# A nanobody on the arginine-rich face of a PemK-family protein

## The covered surface

The binder covers a face of the target that is crowded with arginines, with a small hydrophobic patch beside them and an acidic corner at one edge. The target is a putative PemK from Actinomycetes, and the sequence shown may be one domain of it. The binder is a nanobody. No binding was measured: the structures and the outcomes described here are all computed.

Target sequence: MIRGAVYRVDLGEARRGHEQRSRRYGLVLSPTDMAWSVATIVPTSTRAQPAVFRPEIELGGVPTRFLVDQLRSIDVRFLHGEPAYFLHREEFEEVEVAVSRYLGL

Starting nanobody: QVQLVESGGGLVQAGGSLRLSCAASGYDSRYYDNGWYRQAPGKERELVAGISSSGGYTYYADSVKGRFTISRDNAKNTVYLQMNSLKPEDTAVYYCAAERLFSEDEDYWGQGTQVTVSS

In silico complex, binder last:
Amino acid sequence: MIRGAVYRVDLGEARRGHEQRSRRYGLVLSPTDMAWSVATIVPTSTRAQPAVFRPEIELGGVPTRFLVDQLRSIDVRFLHGEPAYFLHREEFEEVEVAVSRYLGL
Amino acid sequence: QVQLVESGGGLVQAGGSLRLSCAASGYDSRYYDNGWYRQAPGKERELVAGISSSGGYTYYADSVKGRFTISRDNAKNTVYLQMNSLKPEDTAVYYCAAERLFSEDEDYWGQGTQVTVSS
Repeated sequence: MIRGAVYRVDLGEARRGHEQRSRRYGLVLSPTDMAWSVATIVPTSTRAQPAVFRPEIELGGVPTRFLVDQLRSIDVRFLHGEPAYFLHREEFEEVEVAVSRYLGL
Repeated sequence: QVQLVESGGGLVQAGGSLRLSCAASGYDSRYYDNGWYRQAPGKERELVAGISSSGGYTYYADSVKGRFTISRDNAKNTVYLQMNSLKPEDTAVYYCAAERLFSEDEDYWGQGTQVTVSS
């Protein structure tokens, strides 16, 4: 798992309508090159309400909110496929600042 | 405009094979995942197979694993569903979908192609 990359993620949520899989994404915050089965992610959403702790960043032309208030650790098996997007340094720093402020660091 | 056109449906005997094609236009394939869905009469539409924008990740419903293969040719902007060992239960209208990365709402659908598997 690559720190700063956005992956497709299975959060085990109830599916909308009759879909067989969720369409969720998560930014990996945990260190790259860890040989562990757990990654820490910030989920993204195009539907979530805005908040000062939810930076909005355009991913591939889609304005998307990073849900810092829903930060979580998950088994890496729920992160599917190749990275869908790599945050640029400035974009990733914006999320890092929001995480730090949210956690009081 | 994003447009998806399915082809390759038809009537086939049980145990036979068909290959569905989905010709896509009007989008950059790097920003879309693709899927094949099906809907039988009186049933709800279900996801059959999915493929990521790069082709590096695929998904299959349990009912089709080992029999169906999804693939894509980004040079031709085309997504395929190879259907082998067909059963009467596979009879349905098959739809191609393009799903905008990161969006929870932006999808595009083809018109559907009928697949009928006779016993």

Residues are counted sequentially along each chain, not by an antibody numbering scheme. In the starting model, CDR3 does most of the work. Binder Phe102 lies against target Tyr25, Leu59, Val62, Ala84 and Tyr85, while binder Glu99, Glu104, Asp105 and Asp107 face target arginines and their neighbors. In CDR1, Asp33 pairs with target Arg8. In CDR2, Ser52 and Ser54 hydrogen-bond to target Glu82.

Each mutant below was made from the parent sequence, meaning the best design so far. A mutant replaced the parent only if it scored above it.

## The arginines facing CDR1 and CDR3

The first mutant carried tryptophan in place of Asp33 and valine in place of Glu99, and it scored far below the parent sequence. Asp33 had formed a salt bridge with target Arg8. Glu99, in CDR3, had paired with Arg21 and packed on Arg23. The mutant's model was too uncertain to show what replaced these contacts. Both edits removed a negative charge facing arginines, which probably hurt, though the two effects cannot be separated.

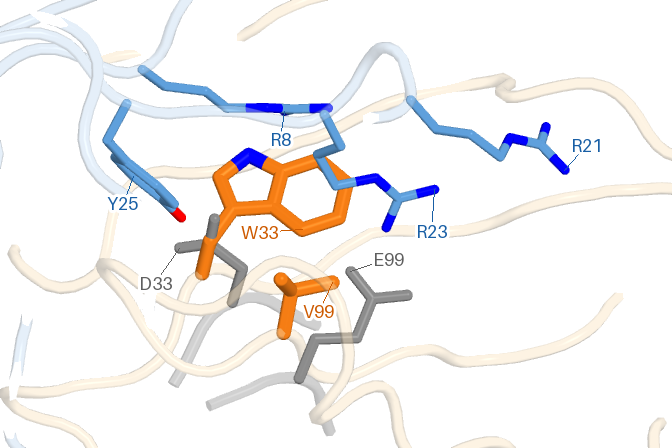
Tryptophan in place of Asp33 and valine in place of Glu99, near target Arg8, Arg21, Arg23 and Tyr25; old side chains are gray, new ones orange and target residues blue. In every panel, a dashed line is a polar contact in that particular model; the description keeps to bonds found in a majority of the models.

The next mutant had glycine in place of Arg100 and serine in place of Asp107, both in CDR3. Computed binding went down sharply. The Arg100 side chain had packed on target Val62 and hydrogen-bonded to the backbone of Gly60, while Asp107 had a salt bridge with Arg23 but sat close to the like-charged Glu19. No reliable new contacts could be read. Glycine has no side chain to replace those of Arg100, a likely part of the loss.

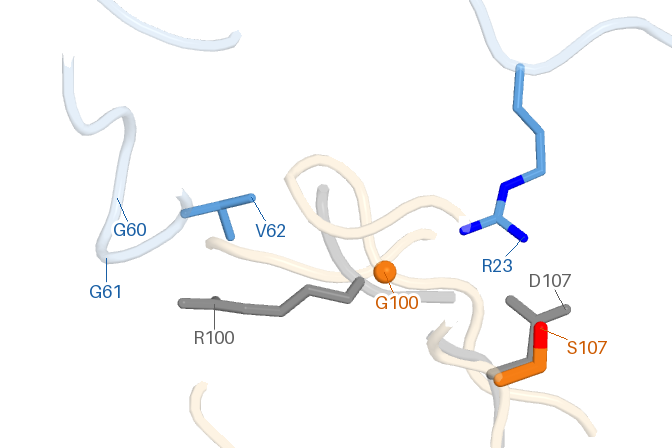
Glycine in place of Arg100 and serine in place of Asp107, laid onto the earlier design's pose, near target Arg23, Gly60, Gly61 and Val62.

A mutant with threonine in place of Gly56 and tryptophan in place of Glu99 scored above the parent sequence and became the new parent. In CDR2, Gly56 had made only marginal contact with target Glu82; Thr56 hydrogen-bonded to it. Trp99 gave up the salt bridge with Arg21 but still packed on Arg23, and nearby Glu104 gained packing on Arg24. A broad aromatic ring can stack well on an arginine side chain, which may explain why the lost charge was affordable. The gain belongs to the pair.

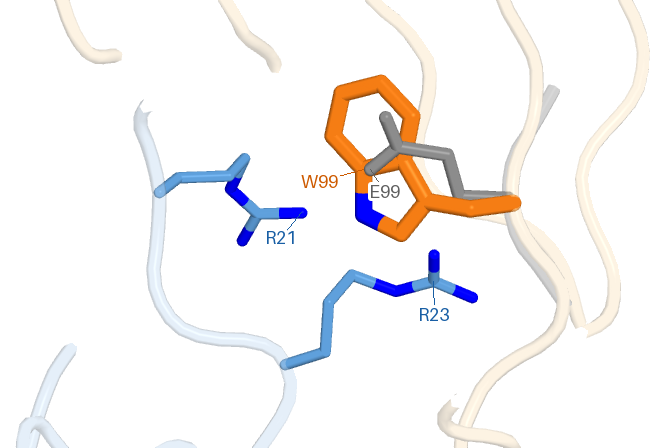
Tryptophan in place of Glu99, near target Arg21 and Arg23.

Arginine in place of Tyr31 and aspartate in place of Ser103 were predicted to be very damaging together. Tyr31, in CDR1, had only grazed target Gly60, and Ser103, in CDR3, had bonded to Arg23 through its backbone. The mutant's interface could not be modelled with confidence, and these modest earlier contacts do not explain so large a loss.

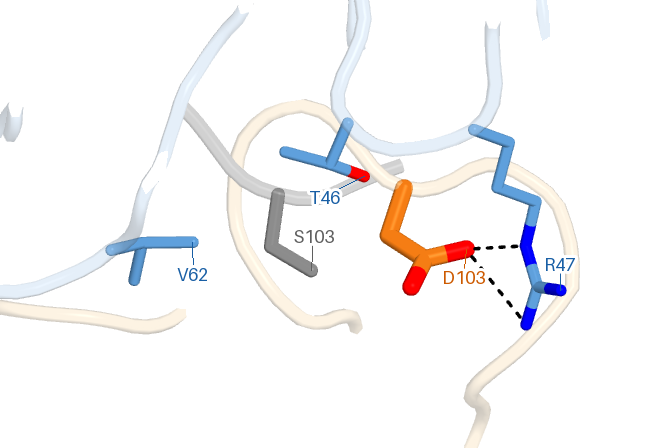
Aspartate in place of Ser103, near target Thr46, Arg47 and Val62.

## The Glu82 corner under CDR2

With isoleucine in place of Ser52 and leucine in place of Ser54, predicted binding was weaker than for the parent sequence. Both serines had hydrogen-bonded to target Glu82. Ile52 packed on Arg8 instead, and Leu54 found no lasting partner. The likely reason is polarity: hydrocarbon side chains cannot hydrogen-bond to an acid.

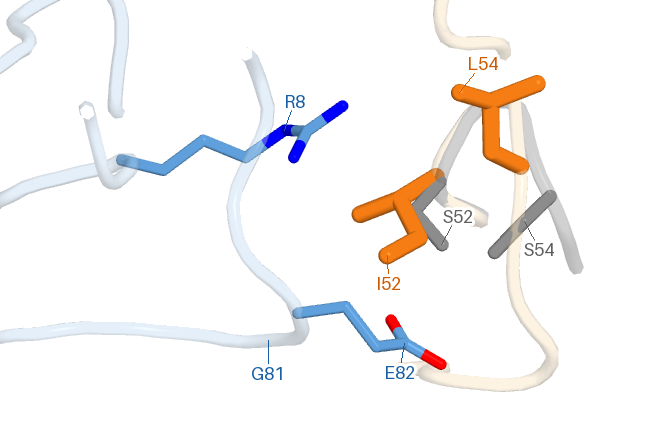
Isoleucine in place of Ser52 and leucine in place of Ser54, near target Arg8, Gly81 and Glu82.

Threonine in place of Ser54 was then paired with leucine in place of Ser103, and the mutant scored far below the parent sequence. Ser54 had bonded to Glu82, and the backbone of Ser103 to Arg23; neither replacement could be placed confidently. Threonine keeps the hydroxyl group, so the larger side chain at position 103 is a plausible culprit, but not an isolated one.

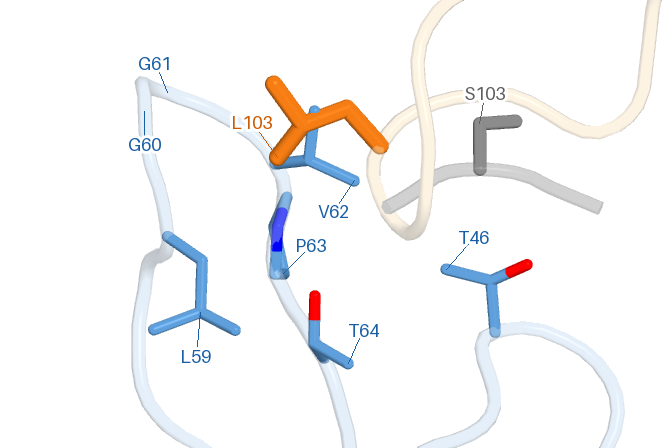
Leucine in place of Ser103, laid onto the earlier design's pose, near target Thr46, Leu59, Gly60, Gly61, Val62, Pro63 and Thr64.

## The hydrophobic patch and the arginine loop under CDR3

Aspartate in place of Trp99 and glutamate in place of Phe102 brought a large predicted loss. Trp99 had packed on target Arg23. Phe102 had filled the hydrophobic patch and also bonded to Tyr25 through its backbone. The mutant gave no dependable pose. A charged glutamate is poorly suited to a greasy patch, which probably contributed.

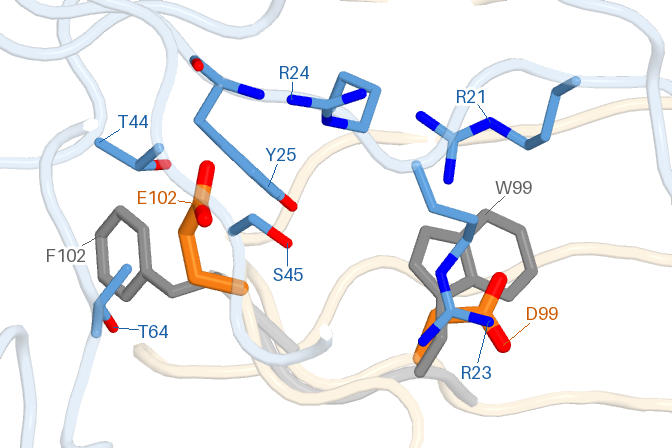
Aspartate in place of Trp99 and glutamate in place of Phe102, laid onto the earlier design's pose, near target Arg21, Arg23, Arg24, Tyr25, Thr44, Ser45 and Thr64.

The mutant with lysine in place of Thr56 and tryptophan in place of Asp107 scored below the parent sequence. Thr56 had hydrogen-bonded to Glu82, whereas Lys56 hardly reached it. Asp107 had been only loosely in touch with Arg23, and Trp107 packed on Glu19 and Gln20. The new packing, against polar residues, perhaps did not repay the lost hydrogen bond.

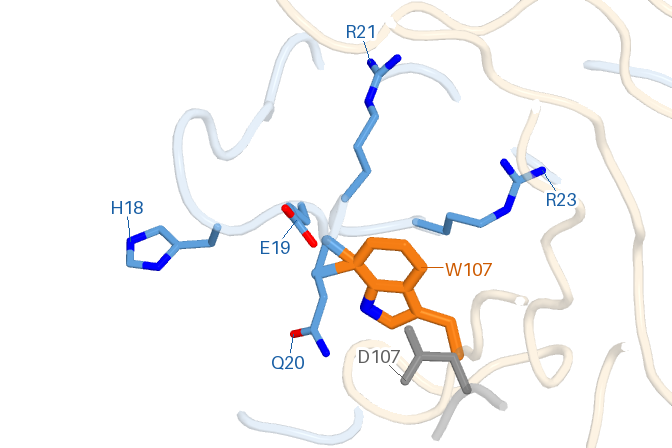
Tryptophan in place of Asp107, near target His18, Glu19, Gln20, Arg21 and Arg23.

Leucine in place of both Arg100 and Glu104 sent computed binding down by a wide margin. Arg100 had held Gly60 and Val62. Glu104 had a salt bridge with Arg24, packed on Arg24, Ser45 and Arg47, and hydrogen-bonded to Ser45 and to the backbones of Thr46 and Arg47. No settled interface emerged. Leucine can offer neither charge nor hydrogen bonds from its side chain, a probable cause at both sites.

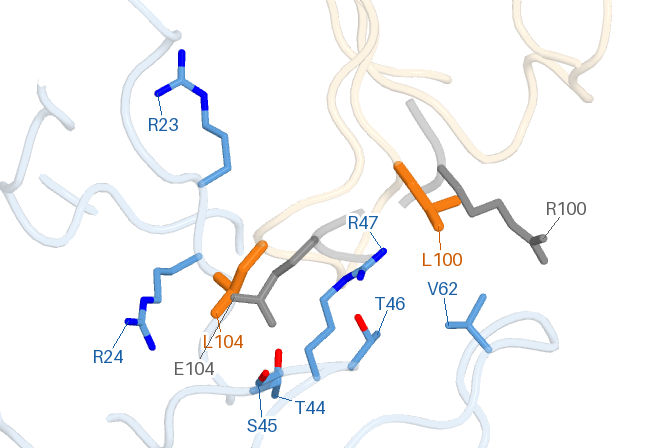
Leucine in place of Arg100 and Glu104, near target Arg23, Arg24, Thr44, Ser45, Thr46, Arg47 and Val62.

Tryptophan in place of Asp33 was tried again, now with methionine in place of Glu104; this mutant too was predicted to bind far more weakly. The salt bridges to Arg8 and Arg24 were both at stake, and the model did not resolve the replacements. Methionine is about as long as glutamate but uncharged, so length alone probably does not suffice at position 104.

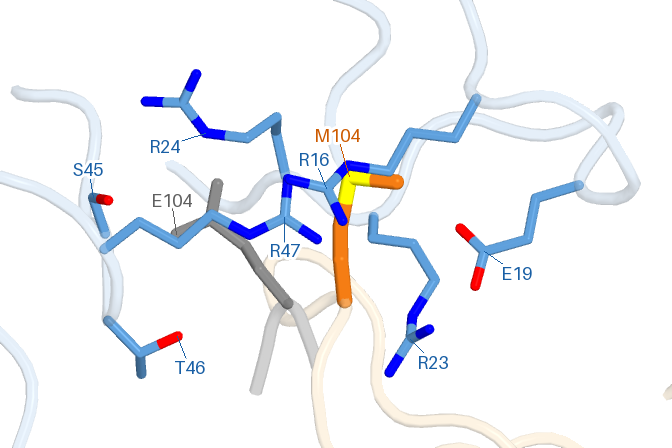
Methionine in place of Glu104, laid onto the earlier design's pose, near target Arg16, Glu19, Arg23, Arg24, Ser45, Thr46 and Arg47.

Phenylalanine in place of Tyr31 and tyrosine in place of Phe102 amounted to moving one hydroxyl group from CDR1 to CDR3. The mutant scored far below the parent sequence. Phe31 still brushed Gly60, and Tyr102 kept every contact of Phe102 while adding a hydrogen bond to the backbone of Ala84. The contacts therefore do not explain the drop.

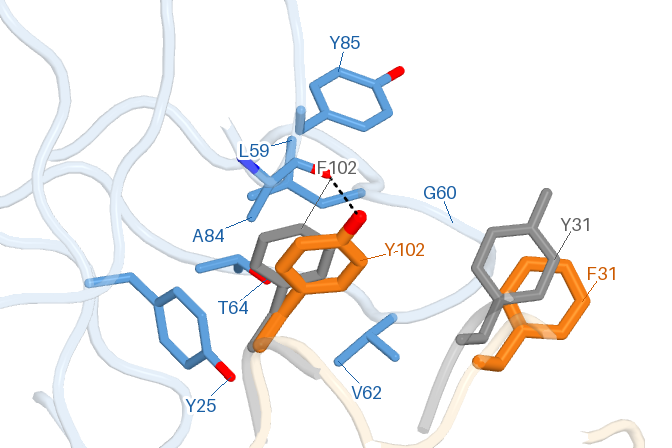
Tyrosine in place of Phe102 and phenylalanine in place of Tyr31, near target Tyr25, Leu59, Gly60, Val62, Thr64, Ala84 and Tyr85.

Tyrosine in place of Asp33 with valine in place of Glu104 was again predicted to be severely damaging. The same two acids were removed, and again no trustworthy contacts could be seen. Losing two negative charges opposite arginines is the simplest explanation, without saying which mattered more.

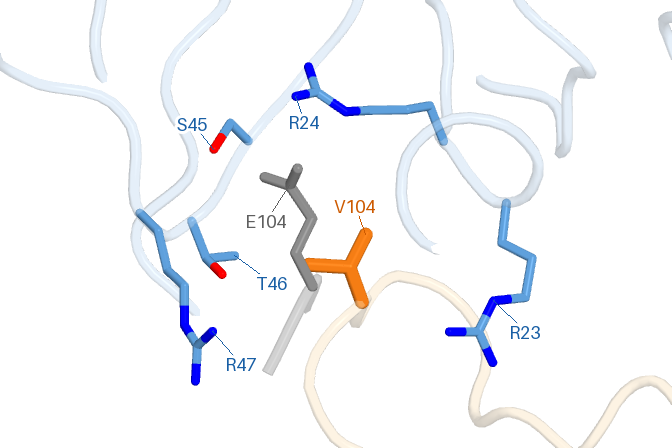
Valine in place of Glu104, near target Arg23, Arg24, Ser45, Thr46 and Arg47.

Aspartate in place of both Phe102 and Glu104 led to another large predicted loss, with no clear pose. Phe102 had covered the hydrophobic patch, and Glu104 had gripped the Arg24 to Arg47 region. A charge placed against that patch is the likelier problem, but the shortened acid at 104 may also have contributed.

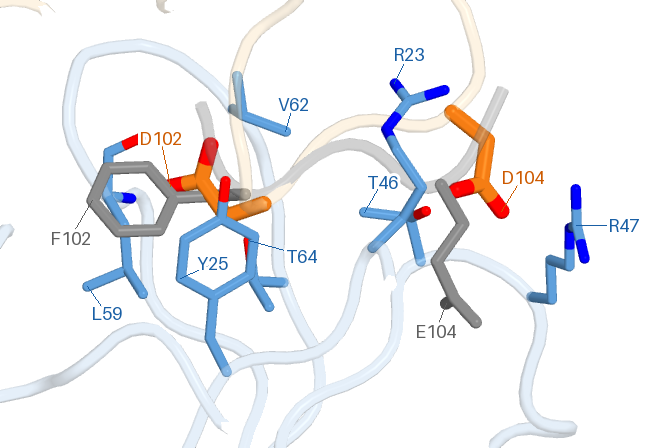
Aspartate in place of Phe102 and Glu104, laid onto the earlier design's pose, near target Arg23, Tyr25, Thr46, Arg47, Leu59, Val62 and Thr64.

## CDR2 and the end of CDR3

Threonine in place of both Tyr57 and Asp107 scored above the parent sequence, and this mutant became the new parent. Tyr57 had packed on target His80 and Gly81; Thr57 kept Gly81 and gained a hydrogen bond to Glu82. Asp107 had barely met Arg23, while Thr107 hydrogen-bonded to it. The backbone of Leu47, in the framework, also gained a bond to Gln20. Small polar side chains seem to suit both places, though the edits were not tested apart.

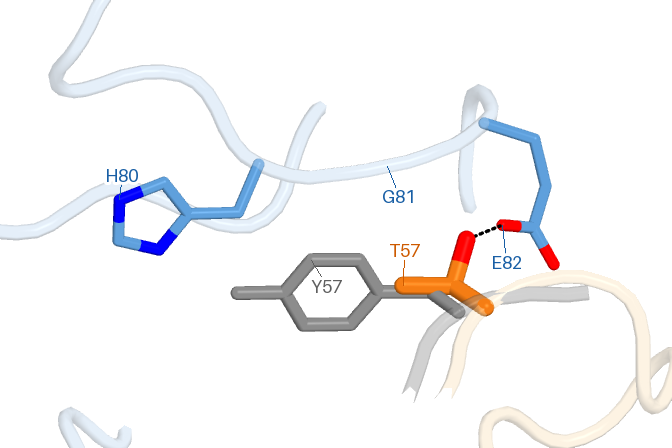
Threonine in place of Tyr57, near target His80, Gly81 and Glu82.

Arginine in place of Ser52 and proline in place of Thr56 put the next mutant far below this new parent. Both lost residues had bonded to Glu82. Arg52 instead packed on Arg8 and His80 and bonded to the backbone of His80, but it lay close to Arg8 and Arg21; Pro56 held nothing steadily. Ser54 lost its bond to Glu82 as well. Repulsion between like charges probably added to the loss.

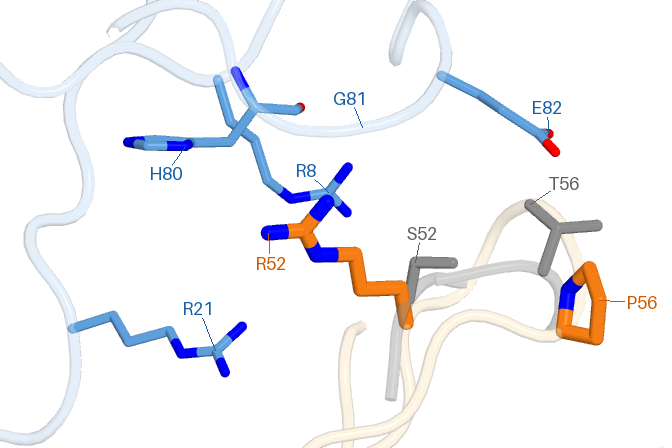
Arginine in place of Ser52 and proline in place of Thr56, near target Arg8, Arg21, His80, Gly81 and Glu82.

## CDR3 contacts and the outer loops

Alanine in place of Phe102 and glutamate in place of Asp105 caused computed binding to fall steeply. Phe102 had covered the hydrophobic patch, and Asp105 had packed on and paired with target Arg47. The new arrangement was unclear. Alanine is too small to fill the space of a phenylalanine ring, which probably accounts for part of the loss.

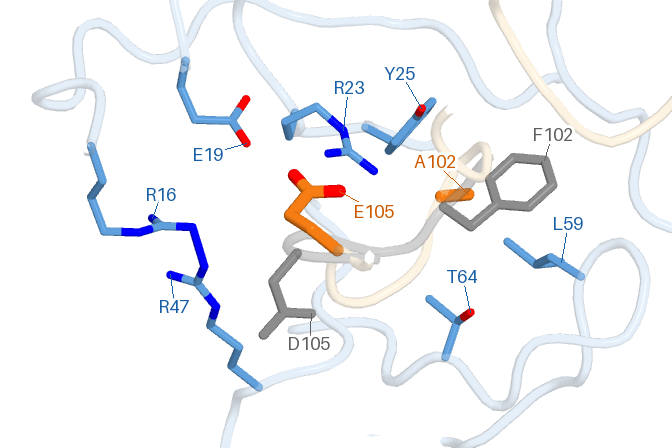
Alanine in place of Phe102 and glutamate in place of Asp105, laid onto the earlier design's pose, near target Arg16, Glu19, Arg23, Tyr25, Arg47, Leu59 and Thr64.

Aspartate in place of both Ser54 and Glu104 was also predicted to be highly damaging. Asp54 lost the bond to Glu82. Asp104 kept its contacts with Ser45, Thr46 and Arg47 but lost the salt bridge with Arg24. Elsewhere, Asp33 lost its pairing with Arg21. Aspartate's shorter side chain likely explains the lost reach to Arg24.

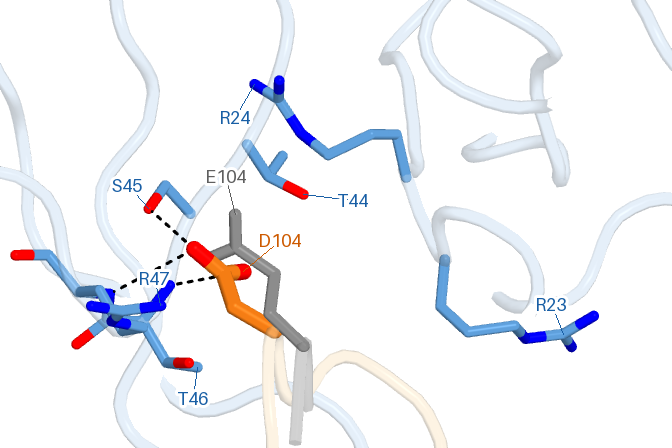
Aspartate in place of Glu104, near target Arg23, Arg24, Thr44, Ser45, Thr46 and Arg47.

Arginine in place of Tyr31 and tyrosine in place of Ser53 left the mutant far below the parent sequence. Arg31 exchanged packing on Gly60 for a hydrogen bond to its backbone. Tyr53, where serine had barely touched Arg8, packed on Glu82 and bonded to the backbone of Pro83. Yet Asp33 lost its salt bridge with Arg21, and framework Arg45 lost its contacts with His18 and Gln20. The larger side chains may have shifted the binder enough to cost these contacts.

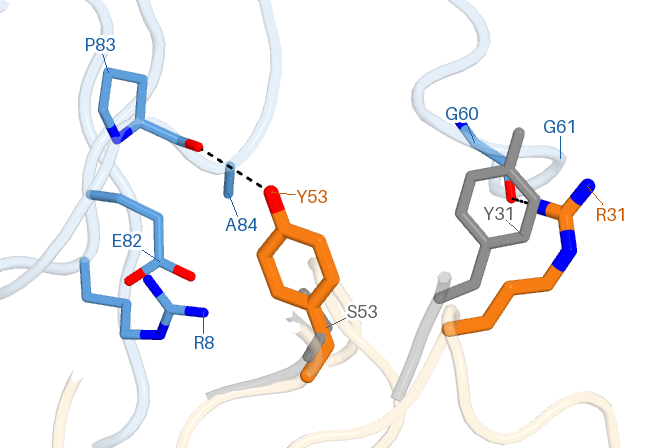
Tyrosine in place of Ser53 and arginine in place of Tyr31, near target Arg8, Gly60, Gly61, Glu82, Pro83 and Ala84.

The best design overall was therefore the parent with Thr56, Thr57, Trp99 and Thr107, which scored above the starting nanobody.

Final nanobody: QVQLVESGGGLVQAGGSLRLSCAASGYDSRYYDNGWYRQAPGKERELVAGISSSGTTTYYADSVKGRFTISRDNAKNTVYLQMNSLKPEDTAVYYCAAWRLFSEDETYWGQGTQVTVSS

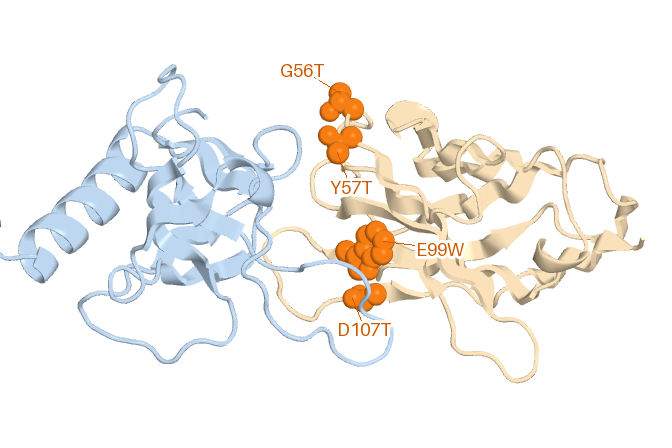
The whole final complex, with the target in pale blue, the binder in pale orange and the side chains that differ from the start as orange spheres.

## What this target wants from a binder

The predictions favor a CDR3 that combines one aromatic anchor with well-placed acids. At position 102, they favor phenylalanine against the hydrophobic patch. Acidic, smaller and even tyrosine replacements all came with large losses, though always beside a second edit.

At position 104, they favor glutamate, whose length and charge serve Arg24 and the Ser45 to Arg47 stretch. Uncharged replacements and the shorter aspartate all fared badly, again in pairs. Asp33, facing Arg8 and Arg21, and Asp105, facing Arg47, also look worth keeping, as does Arg100 over Gly60 and Val62. None of these was tested alone.

Around target Glu82, small hydroxyl side chains are favored: serine at 52 and 54, threonine at 56 and 57. Greasy or acidic side chains lost that hydrogen bond, and so did the lysine and proline tried at 56. An arginine at 52 also risks crowding the target's own arginines.

Near Arg23, tryptophan at 99 and threonine at 107 belong to the best design, each supported by a paired gain. Tyr31, Ser53 and Ser103 are best left alone until single edits can show what each contributes.